Designing an antibody Fv against a SnoaL-like protein

The starting design was an antibody Fv whose heavy and light variable domains sat side by side against a SnoaL-like domain-containing protein from Hyphomicrobiales. All the structures and binding effects described here were computed, and none was measured.

Target sequence: MTFATPSPIKPTAHDLTERCRQTAADLVAAFAAQDIETIMSLFADDATYCDVQGAGQRGDEYHGKDAIRAAFLAGFDALGEHTYEAVAVAAEGTTAFASWVLIHGRADDPSAPRFDGADHFEMDENARVVLKKGWLKGLSAVLPEAA

Starting design: VH: DVQLQESGPSLVKPSQTLSLTCSVTGDSITNRPWSWIRKFPGNRLEYMGYVLYSGLTNYNPSLKSRISITRDTSKNQYYLDLNSVTTEDTATYYCANYGLDYWGQGTLVTVSA VL: DIVLTQSPATLSVTPGNSVSLSCRASQSVWSFFHWYQQKSHESPRLLIKYADSLESGIPSRFRGRGRGTRFRLSINSVETEDFGMYFCQQDKGGRWTFGGGTKLEIK

Folding the sequences together gives this model.
Amino acid sequence: MTFATPSPIKPTAHDLTERCRQTAADLVAAFAAQDIETIMSLFADDATYCDVQGAGQRGDEYHGKDAIRAAFLAGFDALGEHTYEAVAVAAEGTTAFASWVLIHGRADDPSAPRFDGADHFEMDENARVVLKKGWLKGLSAVLPEAA
Amino acid sequence: DVQLQESGPSLVKPSQTLSLTCSVTGDSITNRPWSWIRKFPGNRLEYMGYVLYSGLTNYNPSLKSRISITRDTSKNQYYLDLNSVTTEDTATYYCANYGLDYWGQGTLVTVSA
Amino acid sequence: DIVLTQSPATLSVTPGNSVSLSCRASQSVWSFFHWYQQKSHESPRLLIKYADSLESGIPSRFRGRGRGTRFRLSINSVETEDFGMYFCQQDKGGRWTFGGGTKLEIK
């Protein structure tokens, strides 16, 4: 039995890789603006976020969009004025990495403290984030009283 | 040098869909986020939304049930569709890059019976 | 939404004199705050980014200052080309909003 279904444009491996790279680029841009609604729209419903803080192998873990949203907002409050600059974004298949600089202050202030960071992303077939796992240099300098 | 140009109808009837095109030259539209802004009579500016690197959109919540922003990367164009317009949607519509440092010339759209 | 309130609505000035415009945000936007000029029949033009960083090609008689909720734009020795509308804008949190504008006109 054959149906006349719409012919979806099936992405090649290169197309999915590029979509995942673009999602990672979008995330760095959205975090730079603290644009929580755009950030959360890039996550799958059952995603995991692994924070730079915490004692576990992957740091503190947050599961599902509600917990992840709350963790991101708490992080924005704890940091105060900050932004990010993307350094490099790369992907292979549904695995992506972004390296970036946390600017603790204004982007155009050369004296604002700067800390290198990175994120490992795993994504689904729709290029939505299912895992975000981060690293940050200088964590104790930027968040000296981790609770 | 990045340049933007709006195009579309200057007159739309109430309840119809307002559809505009922004043509971009001097850069690929996949290389940065792009936005739509409008200016009402009386000089009030309103951000409408933007489209990101991946094609994902962020919309003004007051418009989210009516707005759609899309891209055609082969034509280097992005589009605004605003559904179910009323006379209150009469405005000059601008396309701009995300940082709002490159703007099109603007196009006046009047919504009138 | 973050409401930006500009004052005054209109400023009348004789060329050569200096003026100051204010914009107040309903909550802190840190320095995610920008100023635009729009002359008749033109599109908006970015003047100042991040409250006080002058854009390339903008005359040094324009100066911005402020942080958090209170911002000012100053124009020293206003020239005839400066007349028009001035808008403040914030982009903290991805929900951009604009002030209602200040019209700078010849006295």
């Amino acid at each position: 039995m054959t149906f006349a279904t719409p012919s979806p444009i099936k992405p090649t491996a290169h197309d999915l890789t590029e979509r995942c790279r673009q999602t990672a680029a979008d995330l760095v841009a959205a975090f730079a603006a603290q644009d929580i609604e755009t950030i959360m729209s890039l996550f799958a419903d059952d995603a995991t976020y692994c924070d730079v803080q915490g004692a576990g192998q992957r740091g503190d873990e947050y599961h599902g969009k509600d917990a992840i949203r709350a963790a991101f907002l708490a992080g924005f409050d704890a940091l105060g004025e900050h932004t990010y600059e993307a350094v490099a974004v790369a992907a292979e298949g549904t695995t992506a990495f972004a390296s970036w600089v946390l600017i603790h202050g204004r982007a155009d202030d050369p004296s604002a403290p700067r800390f290198d960071g990175a994120d490992h992303f795993e994504m689904d077939e729709n290029a939505r984030v299912v895992l975000k796992k981060g690293w940050l240099k200088g964590l104790s300098a930027v968040l000296p009283e981790a609770a | 040098d990045v340049q933007l140009q709006e195009s579309g109808p200057s007159l739309v009837k109430p309840s119809q869909t307002l559809s505009l095109t922004c043509s971009v030259t001097g850069d690929s539209i996949t290389n940065r986020p792009w936005s739509w802004i409008r200016k009402f009579p009386g000089n009030r500016l309103e951000y409408m939304g933007y489209v990101l690197y991946s094609g994902l959109t962020n919309y003004n919540p007051s418009l989210k049930s009516r707005i759609s922003i899309t891209r055609d990367t082969s034509k280097n164009q992005y589009y605004l569709d605003l559904n179910s317009v009323t006379t209150e949607d009469t405005a000059t519509y601008y396309c701009a890059n995300y940082g709002l440092d490159y703007w099109g010339q603007g196009t006046l759209v009047t919504v009138s019976a | 939404d973050i409401v930006l309130t500009q004052s005054p609505a209109t400023l009348s000035v004789t060329p050569g004199n200096s003026v100051s415009l204010s914009c107040r945000a309903s909550q802190s936007v840190w320095s995610f705050f920008h100023w635009y000029q729009q002359k008749s029949h033109e599109s908006p033009r970015l003047l100042i980014k991040y409250a006080d960083s002058l854009e390339s090609g903008i005359p040094s008689r324009f100066r911005g200052r402020g942080r958090g909720t209170r911002f000012r734009l100053s124009i020293n020795s206003v020239e005839t080309e400066d007349f028009g509308m001035y808008f403040c804008q914030q982009d903290k949190g991805g929900r951009w909003t604009f002030g209602g504008g200040t019209k700078l006109e010849i006295k």

Residues are numbered sequentially along each chain, not by an antibody numbering scheme. Antibody residues are labelled heavy or light.

The heavy chain made its contacts through CDR-H2, which lay mostly against helices of the target. Heavy Leu52, Tyr53 and Ser54 gathered around target Asp26, heavy Leu56 rested on target Leu42, and heavy Tyr50 and Asn58 hydrogen-bonded to target Asp35.

The light chain mostly met loops. CDR-L1 covered target Gln34, Gly80 and Glu81, and light Arg67, a framework residue, formed a salt bridge with that glutamate. CDR-L2 faced target Arg106 and Asp108, while CDR-L3 made a backbone hydrogen bond to target Ala33.

Each new design was made from the best one so far, called the reference, and compared with it. The starting design was the first reference.

Design 1. Light W30N replaced a CDR-L1 tryptophan that lay against target Gln34, Gly80 and Glu81. Predicted affinity fell sharply, and the mutation was dropped. The variant could not be placed on the target with confidence, so its contacts are unknown. A small polar amide probably cannot replace a broad aromatic face, which is well suited to lying over the exposed backbone of a glycine.

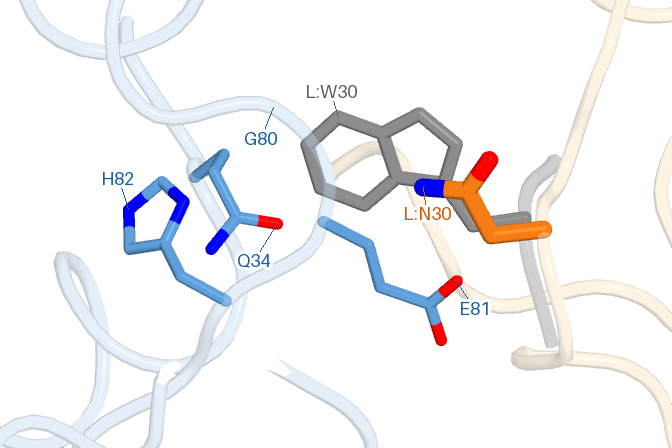
Light W30N laid onto the reference pose, with the old side chain in gray, the new one in orange, and target Gln34, Gly80, Glu81 and His82 in blue. Dashes in these pictures mark polar contacts in a single prediction; the description keeps to bonds found in a majority of the models.

Design 2. Light F32W enlarged a nearby aromatic residue that rested on target Gln34. The modelled interaction was about as strong as before, and the reference kept its phenylalanine. The tryptophan lay against target Ala33, Glu81 and Thr83 instead. The site evidently had room for a bigger ring, but trading one set of packing partners for another seemed to bring no benefit.

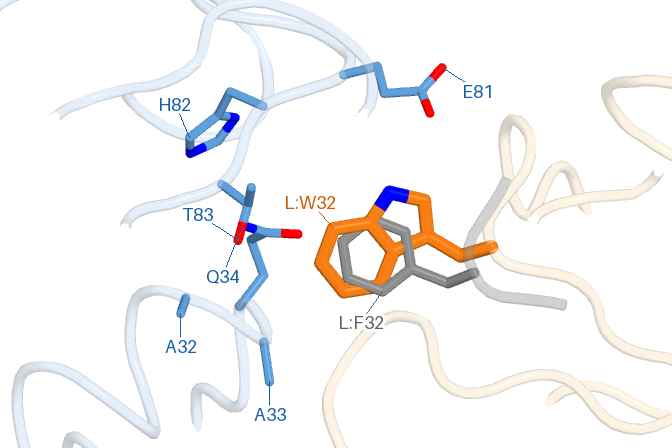
Light F32W with target Ala32, Ala33, Gln34, Glu81, His82 and Thr83.

Design 3. Heavy S54A removed the hydroxyl from a CDR-H2 serine that touched target Gln22 and hydrogen-bonded to target Asp26 through both side chain and backbone. The modelled interaction became much weaker, and the serine was retained. No reliable pose emerged for this variant. Since alanine lacks only the hydroxyl, the likely cause was the loss of its bond to the aspartate, whose carboxylate needs donors once an antibody shields it from water.

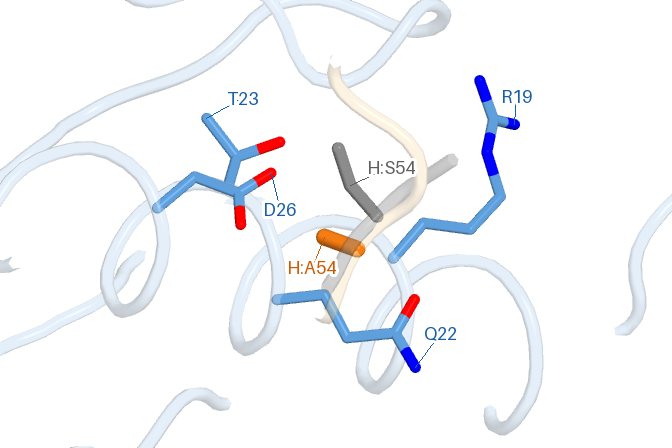
Heavy S54A laid onto the reference pose, near target Arg19, Gln22, Thr23 and Asp26.

Design 4. Light F32R exchanged the phenylalanine on target Gln34 for a long, positively charged side chain. Predicted affinity rose substantially, and this design became the reference. The arginine hydrogen-bonded to Gln34 and to the backbone of target Ala32 and His82. Elsewhere, light Tyr50 gained a backbone hydrogen bond to target Arg106. Arginine's reach and multiple donors probably let it link two stretches of the target, satisfying backbone oxygens that neither aromatic ring had engaged.

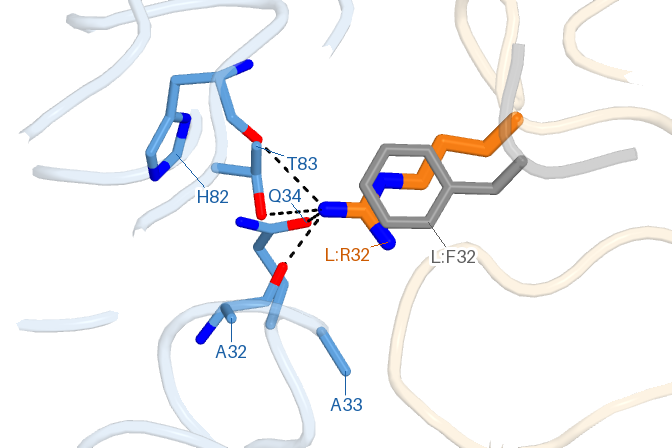
Light F32R with target Ala32, Ala33, Gln34, His82 and Thr83.

Design 5. Heavy P33L, heavy L56V and light G93N were made together. Heavy Pro33, in CDR-H1, had no lasting contact with the target, heavy Leu56 sat on target Leu42, and light Gly93 was bonded backbone to backbone with target Ala33. The modelled interaction got stronger, and all three mutations entered the reference. Heavy Leu33 grazed target Ala29, while the valine and asparagine preserved their predecessors' contacts. Heavy Tyr50 lost a hydrogen bond to target Thr38. These modest shifts did not clearly explain the gain, and this design alone could not assign it to any one mutation.

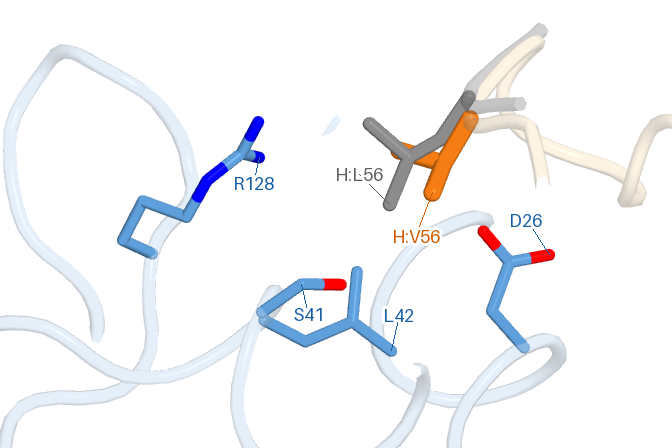
Heavy L56V with target Asp26, Ser41, Leu42 and Arg128.

Design 6. Heavy R32N removed a positive charge from CDR-H1, at a position with no regular contact with the target. Predicted affinity held level, so the reference stayed as it was. The asparagine did not engage the target either, suggesting that the charge had contributed little from that distance.

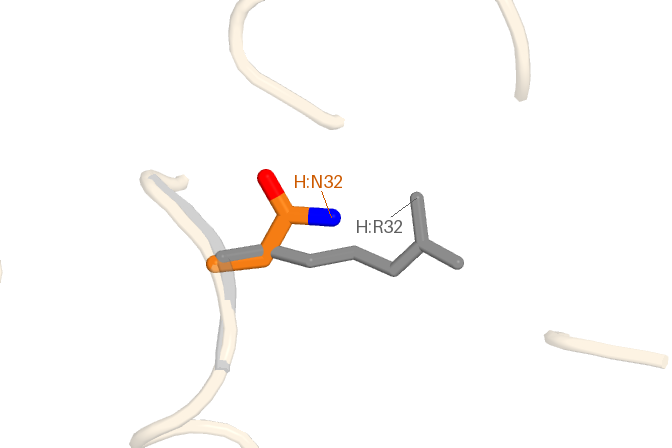
Heavy R32N, with no target residue close enough to be drawn.

Design 7. Light E55A cut back a CDR-L2 glutamate that also stood clear of the target. There was no real change in the modelled interaction, and the mutation was not kept. Alanine likewise made no lasting contact, so this negative charge was probably too remote to matter.

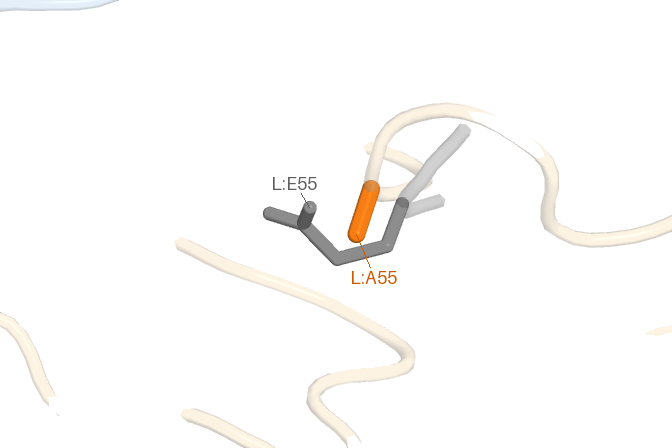
Light E55A, with no target residue near enough to appear.

Design 8. Heavy N58R, light Y50E and light G94R introduced charges at separate sites. Heavy Asn58 hydrogen-bonded to target Asp35 and Thr38. Light Tyr50 lay against target Asp108 and bonded through its backbone to Arg106, and light Gly94 shared a backbone hydrogen bond with target Ala33. The combination brought a large fall in predicted affinity and was discarded.

Light Arg94 formed a salt bridge with target Asp35 but lost the backbone bond to Ala33. Heavy Arg58 kept a bond to Thr38 and touched target Glu37, giving up Asp35. Light Glu50 no longer rested on Asp108, and light Asp52 now lay close to that like-charged residue. Light Ser31 also lost a hydrogen bond to target Glu81. The new salt bridge and smaller gains elsewhere apparently could not offset this disruption, though no single mutation could be blamed.

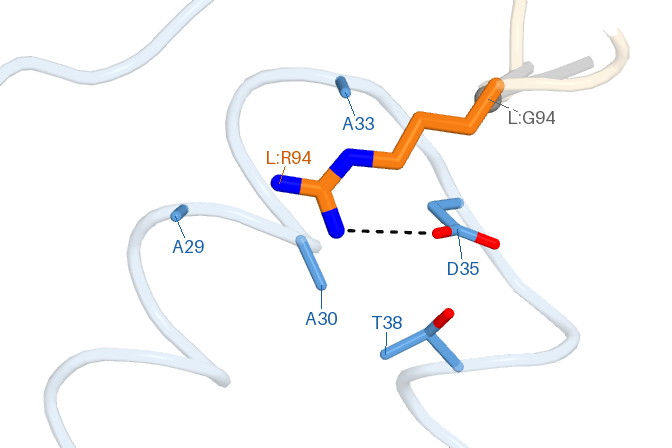
Light G94R with target Ala29, Ala30, Ala33, Asp35 and Thr38.

Design 9. Light W96T put a small polar residue in place of a CDR-L3 tryptophan that made no persistent contact with the target. Predicted affinity rose, making this the new reference. The threonine did not reach the target either, so the contacts offered no explanation. This part of CDR-L3 usually lies near the junction of the two variable domains, and removing bulk may have helped the neighbouring loops settle.

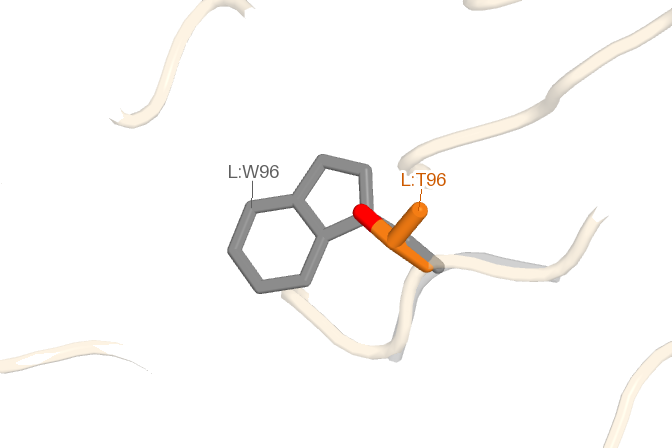
Light W96T, with no target residue within drawing range.

Design 10. Light S53T added a methyl group to a CDR-L2 serine that hydrogen-bonded to target Arg106 and Asp108. The modelled interaction barely moved, and the serine stayed. Threonine made the same bonds, presumably because it offers the same hydroxyl. The salt bridge between light Arg67 and target Glu81 disappeared without an evident net cost.

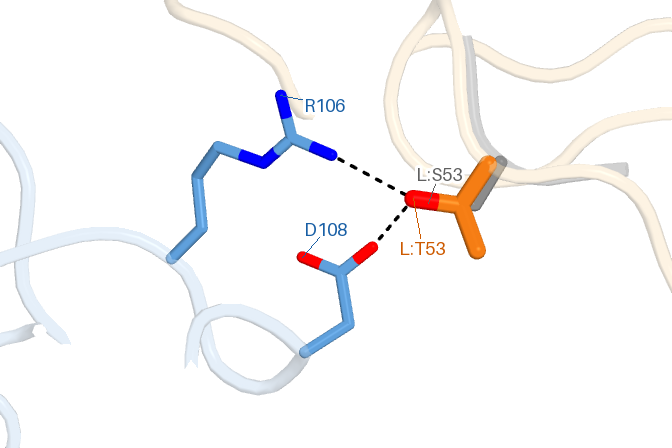
Light S53T with target Arg106 and Asp108.

Design 11. Light W30F put a smaller ring where the tryptophan covered target Gln34, Gly80 and Glu81. Predicted affinity was essentially unchanged, and the reference kept the tryptophan. Phenylalanine let go of Gln34 but still lay over Gly80 and Glu81. Set beside the asparagine of design 1, this suggested that the useful feature was an aromatic face on that loop, and that either ring could supply it.

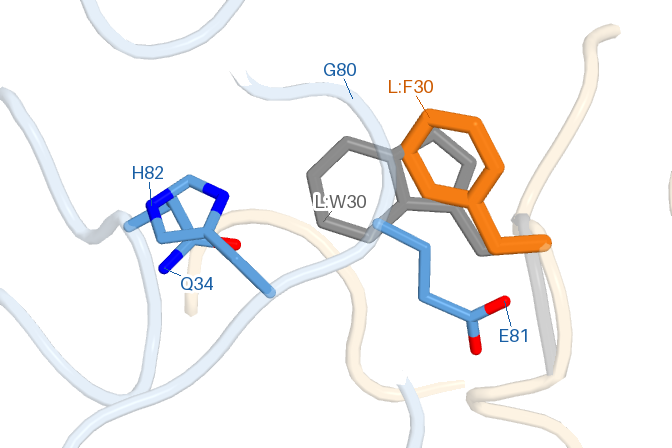
Light W30F with target Gln34, Gly80, Glu81 and His82.

Design 12. Heavy V56G, light W30S and light R32L shortened side chains on both chains. The valine touched target Leu42, the tryptophan covered target Gln34, Gly80 and Glu81, and the arginine bonded to target Ala32, Gln34 and His82. The modelled interaction weakened greatly, and none of the mutations was kept.

Heavy Gly56 and light Leu32 had no steady hold on the target, and light Ser30 only brushed Glu81. Hydrogen bonds from light Ser53 to target Arg106 and from light Asn93 to target Ala33 vanished too. The result fitted the earlier evidence for a ring at light position 30 and an arginine at 32, although each mutation's share was unknown.

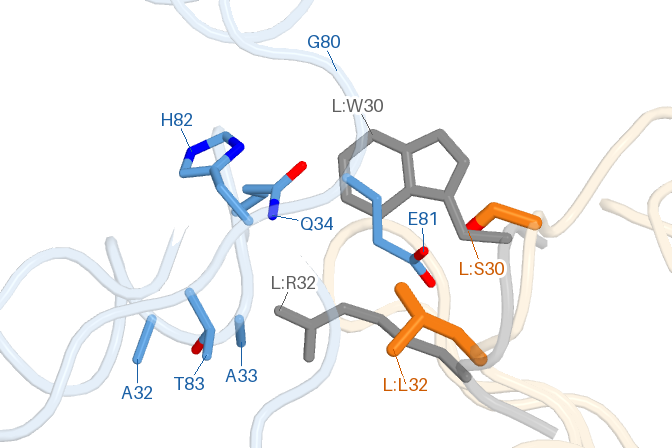
Light W30S and R32L with target Ala32, Ala33, Gln34, Gly80, Glu81, His82 and Thr83.

Design 13. Heavy L52N swapped a leucine lying against target Asp26 and Thr38 for a polar residue of similar size. Predicted affinity dropped steeply, so the leucine remained. The asparagine still touched Asp26 and now hydrogen-bonded to it, but no longer met Thr38. Heavy Tyr50 regained its bond to Thr38, and light Tyr50 came to rest on target Arg106. With heavy Tyr53 and Ser54 already bonding to Asp26, another donor probably added too little to repay burying an amide and losing leucine's nonpolar fit.

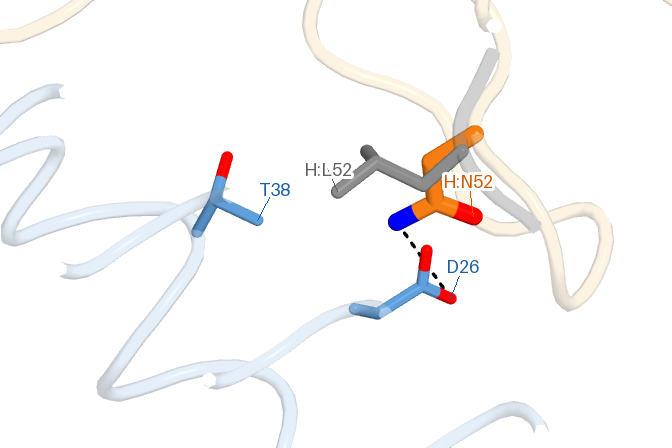
Heavy L52N with target Asp26 and Thr38.

Design 14. Heavy L33P restored the original proline where the leucine lightly touched target Ala29. The modelled interaction got weaker, and the reference kept the leucine. Proline again made no lasting contact, and heavy Leu52 came away from target Thr38, while heavy Tyr50 regained its bond to that threonine. This reversal showed that heavy Leu33 helped in the current reference, making it a likely contributor in design 5. It may have acted partly by supporting the packing of CDR-H2.

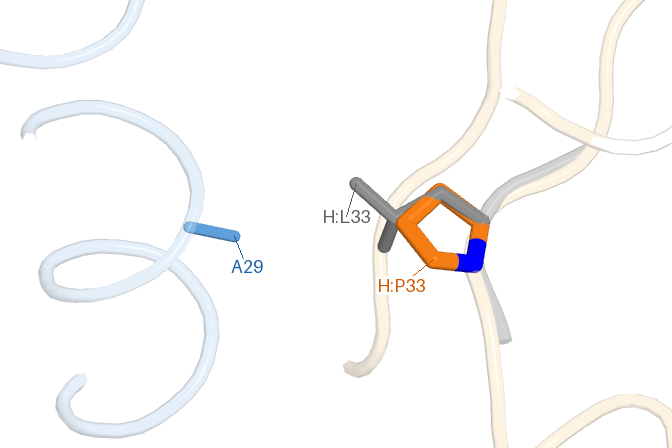
Heavy L33P beside target Ala29.

Design 15. Light N93R lengthened a CDR-L3 residue whose backbone hydrogen-bonded to that of target Ala33. Predicted affinity neither rose nor fell appreciably, and the asparagine stayed. Arginine preserved the backbone bond, touched target Gln34 and formed a salt bridge with target Asp77, while light Trp30 lost its contact with Gln34. That loss, or the cost of ordering a flexible charged side chain, may have cancelled the gain.

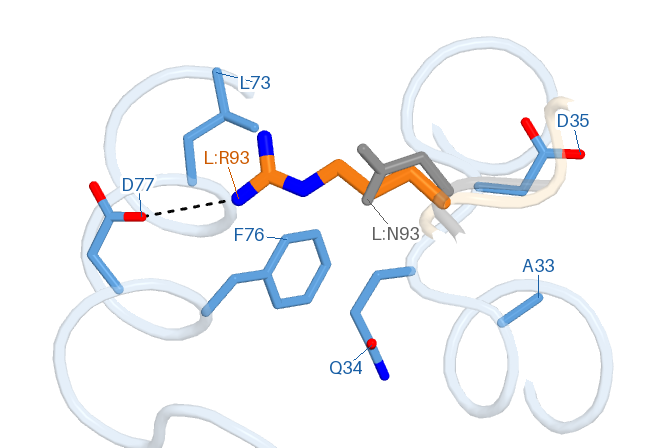
Light N93R with target Ala33, Gln34, Asp35, Leu73, Phe76 and Asp77.

Design 16. Heavy L52M and heavy S54R were combined with light S31G. Heavy Leu52 rested on target Asp26 and Thr38, and heavy Ser54 touched target Gln22 and bonded to Asp26. Light Ser31 touched target Arg106 and bonded to target Glu81 through both backbone and side chain. The modelled interaction was far weaker, and the design was set aside.

The methionine extended its packing to target Ala29 and Ala30. Heavy Arg54 hydrogen-bonded to target Thr23 and the backbone of Asn126 and Ala127, but lost the side-chain bond to Asp26 and brought its charge close to target Arg19. Light Gly31 kept only the backbone bond to Glu81, though light Tyr50 now touched Arg106. The lost hydroxyls and the charge repulsion plausibly outweighed the added contacts, but the mutations' effects could not be separated.

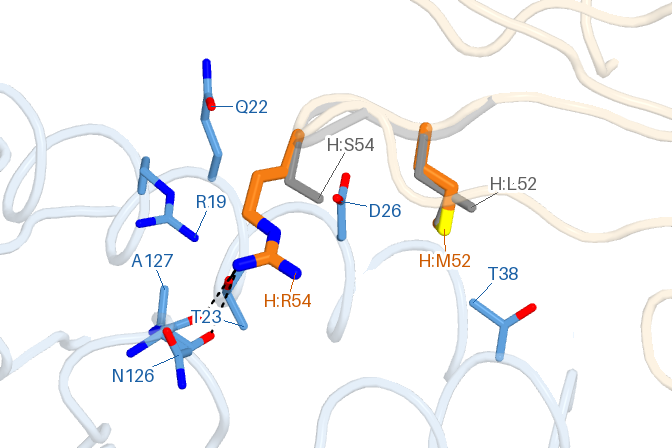
Heavy S54R and L52M with target Arg19, Gln22, Thr23, Asp26, Thr38, Asn126 and Ala127.

The best design overall was design 9, which carried heavy P33L and L56V together with light F32R, G93N and W96T. Its interface was modelled with confidence, and its predicted affinity was far above that of the starting design.

Final design: VH: DVQLQESGPSLVKPSQTLSLTCSVTGDSITNRLWSWIRKFPGNRLEYMGYVLYSGVTNYNPSLKSRISITRDTSKNQYYLDLNSVTTEDTATYYCANYGLDYWGQGTLVTVSA VL: DIVLTQSPATLSVTPGNSVSLSCRASQSVWSRFHWYQQKSHESPRLLIKYADSLESGIPSRFRGRGRGTRFRLSINSVETEDFGMYFCQQDKNGRTTFGGGTKLEIK

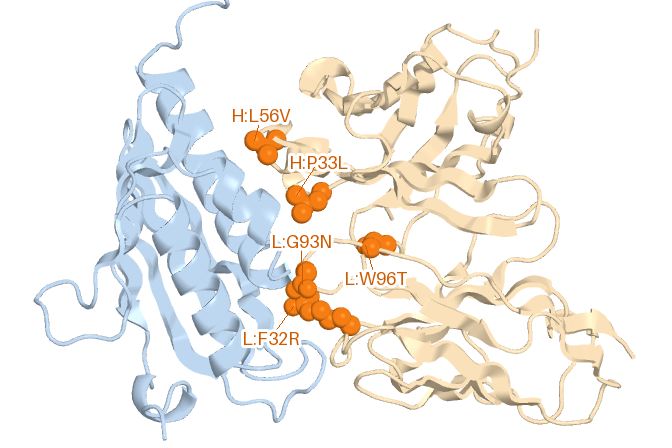
The final complex, with the target in pale blue, the antibody in pale orange, and side chains that differ from the start as orange spheres.

On the heavy chain, the predictions favored a small hydroxyl at position 54 to bond with target Asp26, and a nonpolar leucine at 52 lying across Asp26 and Thr38. Leucine was preferred to proline at heavy 33. Heavy Tyr53 on Asp26, Val56 on Leu42, and Tyr50 and Asn58 on Asp35 completed this side, though none was tested alone.

On the light chain, they favored an aromatic ring at 30 over target Gly80 and Glu81, and an arginine at 32 reaching Gln34 and the backbone of Ala32 and His82. Serine or threonine suited light 53, between target Arg106 and Asp108. Light 93 bonded to target Ala33 through its backbone and tolerated different side chains, while threonine did better than tryptophan at light 96. The best design also retained light Ser31 and Gly94, with their hydrogen bonds to target Glu81 and Ala33.

The predictions argued against small polar residues in place of light Trp30 or heavy Leu52, and against removing the hydroxyl of heavy Ser54. Less certainly, they warned against positive charge near target Arg19 and negative charge near target Asp108. A new salt bridge or hydrogen bond brought no predicted gain in the designs where it came at the expense of an existing fit.